# A helical minibinder on a mixed polar and nonpolar site

A protein surface that mixes exposed hydrocarbon with charged and polar groups makes competing demands on a partner. Covering the nonpolar parts releases water, but any polar group covered along the way needs a replacement for the water it loses. The largely helical site considered here, on 2-dehydro-3-deoxyphosphogalactonate aldolase from Pseudomonadota, poses this problem to a 94-residue minibinder.

Target sequence: MTLTQRWQDTLATLPLVAILRGLGPDEALDVGDALISAGFKVVEVPLNSPQPFVSIEKLAAHLGDKAIVGAGTVLKLDDVQKLYDVGGQICISPNTNPEVIRFAKALGLISFPAFFTPTEAFAAIDAGADALKLFPAELAGPKGLKAVKAVLPRTLPVFPVGGVEPGNMKEFVAAGATGFGIGSSVYKPGDTPEIVHAKATAFVDAWNALKA

Starting binder: SERERAEAAGEELLRVIRRFKREARSARLRNLARYMARAADYHASSARNPREAMRSFMRFFRNFAAQNRLDPRIRDALRREFSRIQEEYTGESS

Folding the sequences together gives this model.
Amino acid sequence: MTLTQRWQDTLATLPLVAILRGLGPDEALDVGDALISAGFKVVEVPLNSPQPFVSIEKLAAHLGDKAIVGAGTVLKLDDVQKLYDVGGQICISPNTNPEVIRFAKALGLISFPAFFTPTEAFAAIDAGADALKLFPAELAGPKGLKAVKAVLPRTLPVFPVGGVEPGNMKEFVAAGATGFGIGSSVYKPGDTPEIVHAKATAFVDAWNALKA
Amino acid sequence: SERERAEAAGEELLRVIRRFKREARSARLRNLARYMARAADYHASSARNPREAMRSFMRFFRNFAAQNRLDPRIRDALRREFSRIQEEYTGESS
Repeated sequence: MTLTQRWQDTLATLPLVAILRGLGPDEALDVGDALISAGFKVVEVPLNSPQPFVSIEKLAAHLGDKAIVGAGTVLKLDDVQKLYDVGGQICISPNTNPEVIRFAKALGLISFPAFFTPTEAFAAIDAGADALKLFPAELAGPKGLKAVKAVLPRTLPVFPVGGVEPGNMKEFVAAGATGFGIGSSVYKPGDTPEIVHAKATAFVDAWNALKA
Repeated sequence: SERERAEAAGEELLRVIRRFKREARSARLRNLARYMARAADYHASSARNPREAMRSFMRFFRNFAAQNRLDPRIRDALRREFSRIQEEYTGESS
């Protein structure tokens, strides 16, 4: 399957992104395996993590087509280049920078920037973003998501990020969320692979219950 | 030094890319040239020696040309120029 096909399959089946802030290279493969065995398909290593490009390279090589691996907190064009060079496939940002978006797309990456306002969302769409993070979701809430989605293209994937738990996904999905970015609720530095697997399974079970 | 040779190879890559940009007839091609220039600068400045710089840039260029559906005649002309630089600074051909 191409990267585009794997991304579309992910959106259709389990649109959950694990945000592994603070992940170190020595634990990366075991944590990655725990996430994939629980059912996650997208793994993000924020660039404010220890040696993040080492972790990303290891994960991308090890997980192969089982996951889409990339970086979060991608703010600069040089970081987009580094991500590409180590085999990263998804470029995730906390902001809306059209140059970062356009460069990621020119390299064939999935571009997944954040927005909080309609102006940012339309700037990201115009630059070619594949999906948008609504960040921070704690501030927007489901009502904020519903309001902004009223003016966005209906097929545009929108992922709330920030404060997502298994128990609050339902209200965001009802408001139009396509999927979720999940941080400390699925991974904290110091979590064992077994703890990560249990936390990830709780999210997968909650997601599957919503589809039932 | 080997780093200085890597930087010199990068400057040669940039000269080729800037010429391509000046000759480009569309905004799309000028944008692609800008992205190639960034990649050339990145690979040259990140490398320890010119062989590493040129190998990583040539891999980038092959994938970038395919991803952006670069006209085969343009792609082949640029590859020839980049390969000349690679041979000059490393003795390798590709």

All structures and outcomes here come from computation, and no affinity is measured. Each round edits the binder and compares the variant with the parent, the best design so far.

## Helix 2 opposite target L77, D78 and Q81

Round 1 makes Y42->R on the binder's second helix, where the tyrosine rests against target Q81 and K82. The variant ranks far worse, and the starting design remains the parent. No reliable binding geometry emerges, but a flexible cation is plausibly a poor substitute for a ring beside a lysine.

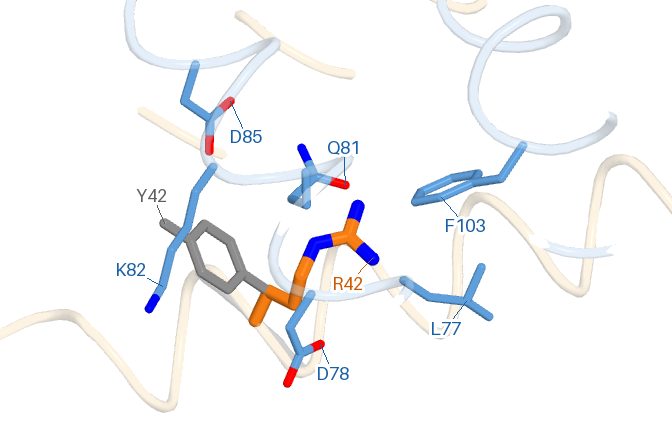
Y42->R near target Q81 and K82, with the old side chain in gray, the new one in orange and target residues in blue. Dashes in these pictures mark polar contacts in a single prediction; the text counts only contacts that most of the models share.

Round 2 tries R38->Y, replacing an arginine that lies against target L77 and F103 and forms a salt bridge with D78. This is predicted to weaken binding and is not kept. The tyrosine's placement is uncertain; its rigid ring may be too bulky here.

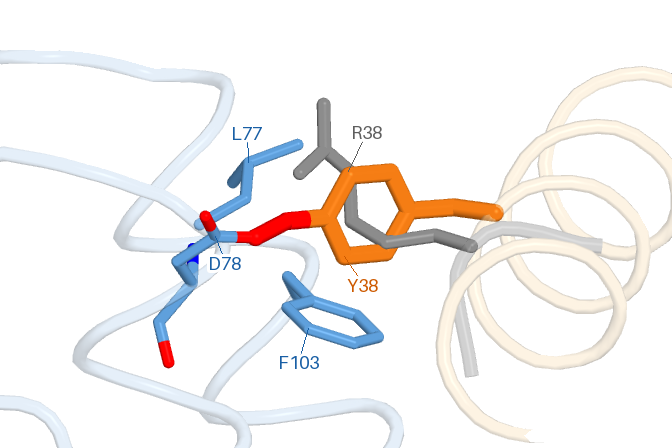
R38->Y beside target L77, D78 and F103.

In round 3, R38->V replaces the same arginine, with its contacts to target L77, D78 and F103. The design ranks far better and becomes the parent. Valine sits against target R102 and F103, and the binder shifts: its A39 reaches target F103, its Y42 target L77, and its Y35 target K105. Binder Y35 leaves target F103, and two polar links disappear, binder R34 to target E99 and binder N63 to target Y84. A compact nonpolar side chain probably lets the helix settle into packing that outweighs these losses.

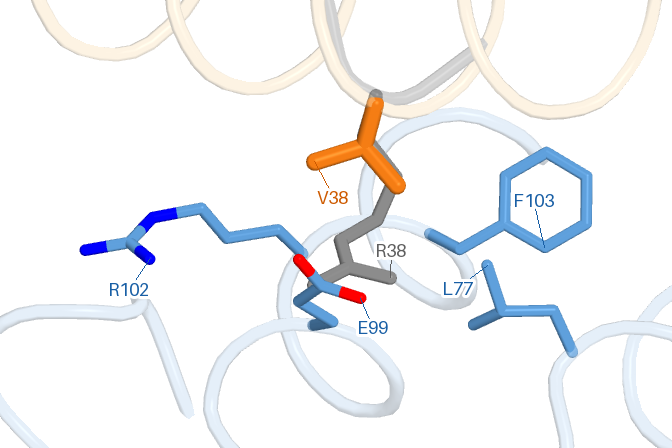
R38->V with target L77, E99, R102 and F103.

## The face formed by helices 2 and 3

Round 4 combines R34->F/Y35->Q/Q67->F. In the parent, Y35 lies across target R102, K105 and A106, while R34 only grazes target R102 and Q67 skims target A106 to G108. Predicted binding is much weaker, so the parent stands. The complex cannot be modelled with confidence. Losing the tyrosine's packing is a reasonable suspect, though the three edits cannot be separated.

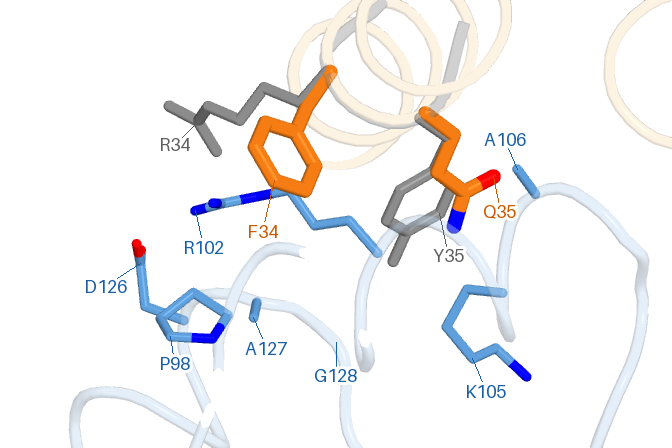
R34->F and Y35->Q near target R102, K105 and A106.

Round 5, R34->D/Y42->R/Q67->G, changes the same two peripheral residues along with Y42, which now contacts target L77, D78, Q81 and F103 and hydrogen-bonds to D78. It ranks far worse and is dropped. No dependable arrangement is found. Arginine at 42 could account for this, as in round 1, and glycine may also loosen helix 3.

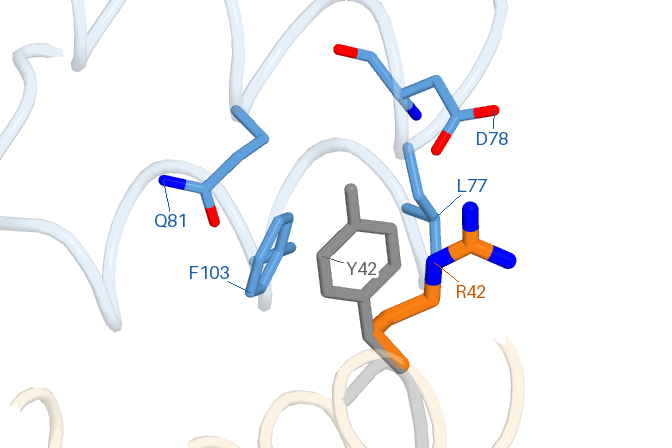
Y42->R among target L77, D78, Q81 and F103.

Round 6 takes only the hydroxyl from that tyrosine, the partner of target D78, through Y42->F. The edit is predicted to weaken binding greatly, and tyrosine stays. Although the ring survives, the binder has no well-defined position, which suggests that the hydrogen bond helps hold the helix in register.

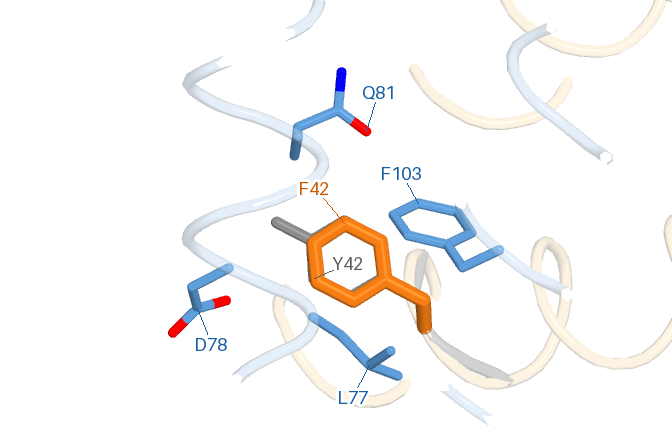
Y42->F with target D78 and neighbouring L77, Q81 and F103.

Round 7 introduces R34->Q/F60->V/Q67->V. Of the three old residues, only F60 is firmly engaged, against target A106 and L107. The combination ranks far worse and is set aside. Its contacts are unresolved. Valine may be too short to cover the nonpolar patch under the phenylalanine, but that edit is not tested alone.

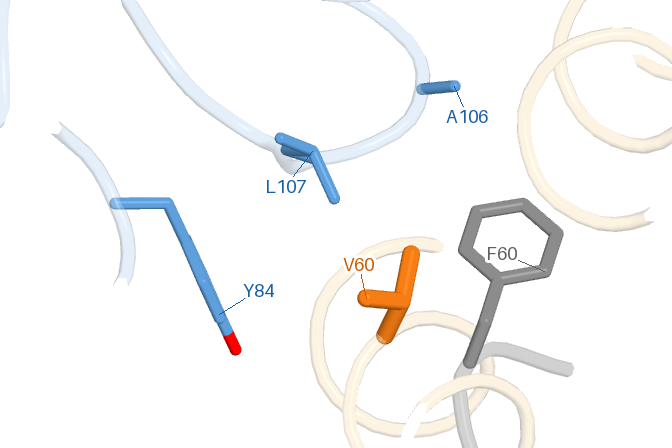
F60->V opposite target Y84, A106 and L107.

In round 8, Y35->L/Y42->H/F64->D replaces three aromatic residues: Y35 on target R102, K105 and A106, Y42 in its niche by target D78, and F64 on target A106. Modelled binding weakens sharply, leaving the parent in place. There is no trustworthy structure to inspect. Histidine may fall short of the tyrosine's hydrogen bond, and aspartate would bring charge to a nonpolar contact.

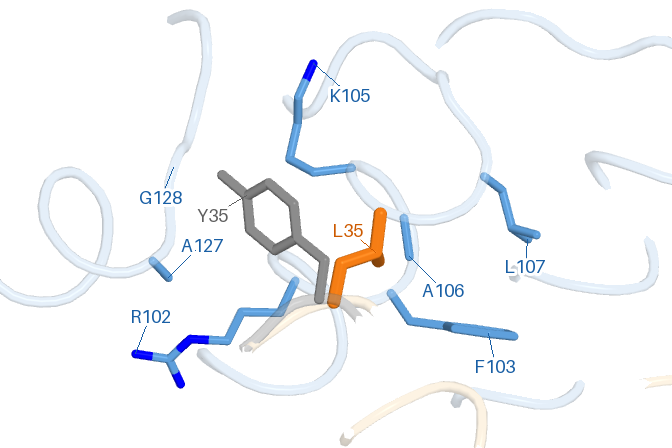
Y35->L near target R102, K105 and A106.

Round 9 applies R34->M/A39->E/H43->Y. Binder A39 presses on target F103, whereas R34 and H43 just brush target R102 and Q81, respectively. This variant ranks far worse and is discarded. The prediction settles on no clear complex. A carboxylate where a methyl group meets an aromatic ring is a likely cause, though the round does not isolate it.

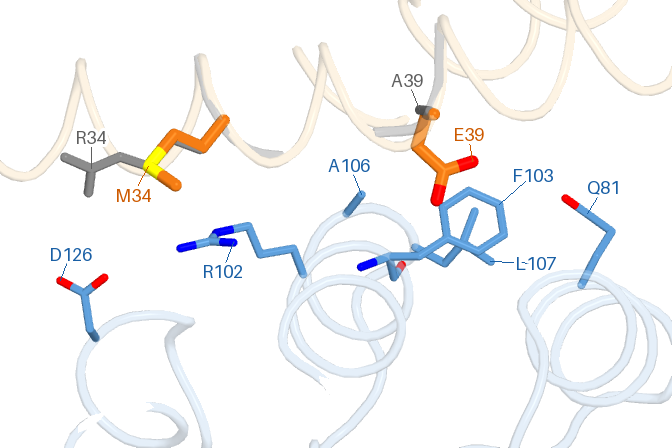
R34->M and A39->E with target R102, F103 and A106.

## Helix 2 around target F103

Round 10 makes the single edit Y35->W, at the residue spanning target R102, K105 and A106. It ranks far worse, and the parent is unchanged. Tryptophan contacts target L77, R102, F103 and A106, and the binder moves, restoring the salt bridge from its R34 to target E99. However, binder V38 loses target R102, A39 loses target F103, and Y42 trades target L77 for K82. The larger ring seems to lever the helix out of the seat it found in round 3.

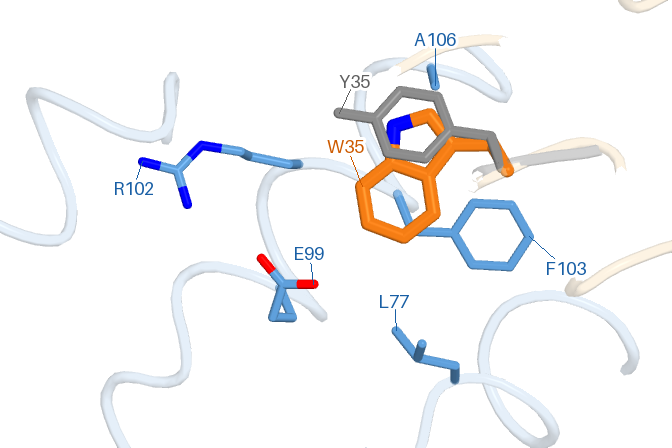
Y35->W among target L77, R102, F103 and A106.

Round 11 tests H43->Y alone, where histidine makes only glancing contact with target Q81. The edit is predicted to strengthen binding and is carried forward. Tyrosine hydrogen-bonds to target Q81 and lies against both Q81 and F103. Elsewhere, hydrogen bonds form from binder Y35 to the backbone of target A127 and from binder N63 to target Y84. The longer side chain apparently bridges a gap, and it now looks an unlikely culprit in round 9.

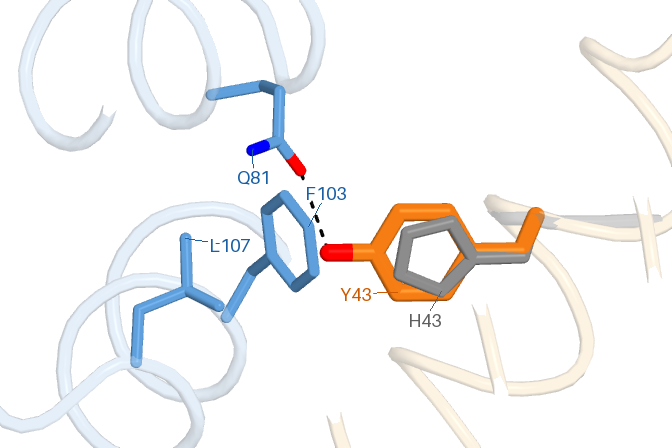
H43->Y beside target Q81, F103 and L107.

Round 12 brings R34->D/Y35->L/D41->R. Binder R34 hardly reaches target R102, Y35 covers target R102, K105 and A106 while bonding to A127, and binder D41 has no persistent partner. The result ranks better and becomes the parent. The new R41 forms a salt bridge with target E99, L35 keeps the tyrosine's packing partners without its hydrogen bond, and D34 remains marginal. The added charge pair is an attractive explanation, but the credit belongs to the set.

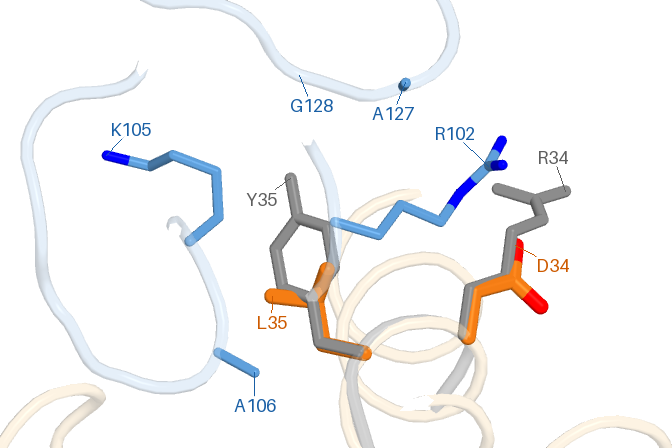
R34->D and Y35->L near target R102, K105, A106 and A127.

Round 13, L35->W/R41->L/Y42->N, alters the leucine on target R102, K105 and A106, the arginine paired with target E99, and the tyrosine bonded to target D78. A large loss of binding is predicted, and none of the edits is kept. Tryptophan again reaches target L77 in a shifted complex, L41 finds no steady contact, and N42 scarcely meets the surface. Binder A39 and Y43 both leave target F103, with Y43 turning to target D85. Displacement and lost polar links probably both contribute.

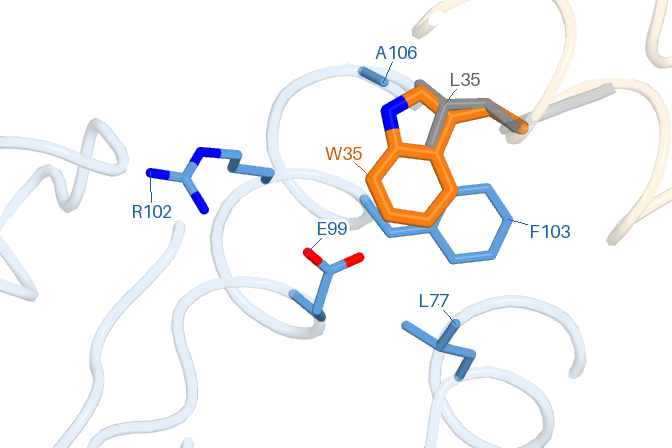
L35->W with target L77, E99, R102, F103 and A106.

Round 14 makes A39->I, enlarging the side chain that rests on target F103. The design ranks far worse, so alanine is retained. Isoleucine touches target A106 and L107 as well as F103, but packing is lost between binder L35 and target K105, V38 and target R102, and Y42 and target D78. The extra bulk likely acts as a wedge under the helix.

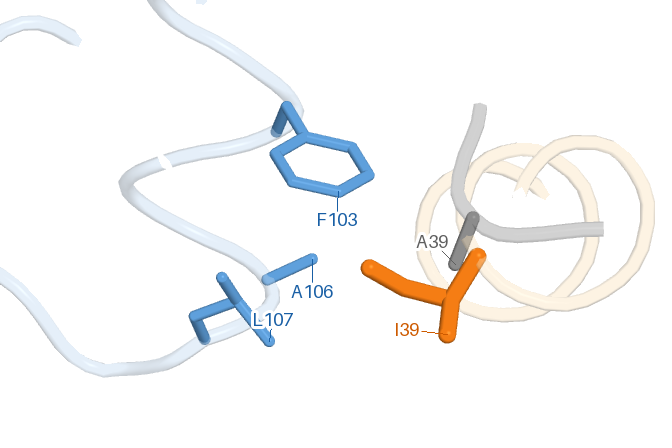
A39->I facing target F103, A106 and L107.

In round 15, Y42->G removes the side chain that contacts target L77, D78, Q81 and F103. Binding is predicted to be far weaker, and the parent holds. No convincing placement is obtained, consistent with losing both ring and hydroxyl and perhaps some helix stability.

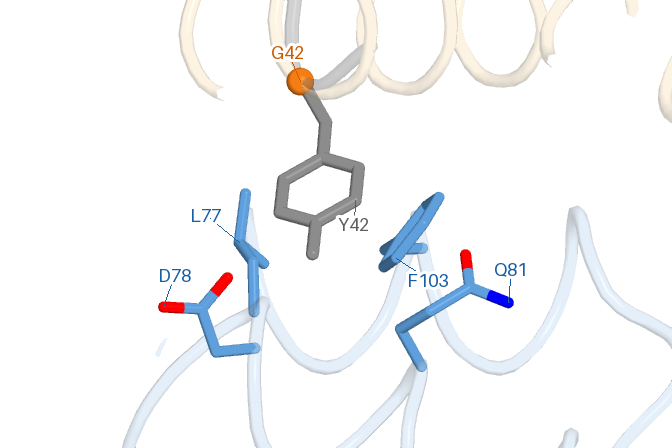
Y42->G near target L77, D78, Q81 and F103.

## The interface as a whole

The best design is the one from round 12. It carries R34->D/Y35->L/R38->V/D41->R/H43->Y, ranks far better than the start, and has a confidently predicted interface.

Final binder: SERERAEAAGEELLRVIRRFKREARSARLRNLADLMAVAARYYASSARNPREAMRSFMRFFRNFAAQNRLDPRIRDALRREFSRIQEEYTGESS

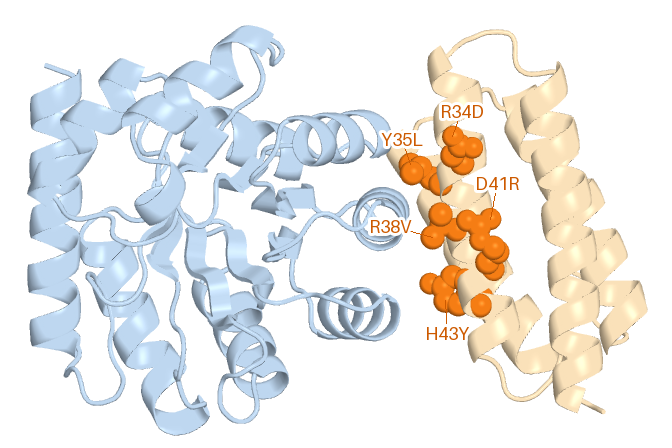
The final complex, with the target in pale blue, the binder in pale orange and side chains that differ from the start as orange spheres.

The predictions favor a binder whose second helix lies close over target F103, with compact nonpolar residues at the centre: valine at 38 and alanine at 39. Beside them they favor tyrosines at 42 and 43, which combine ring packing with hydrogen bonds to target D78 and Q81. Leucine or tyrosine suits binder position 35, and arginine at 41 can pair with target E99, although its separate benefit is untested. On helix 3, the best design keeps F60 and F64 over the patch formed by target A106 and L107, and N63 bonded to target Y84.

The predictions disfavor every tested replacement of binder Y42, even phenylalanine, along with large residues at 38, added bulk at 39 and tryptophan at 35. On this surface, a side chain that gains contacts of its own appears to be a poor bargain if it unseats its neighbours.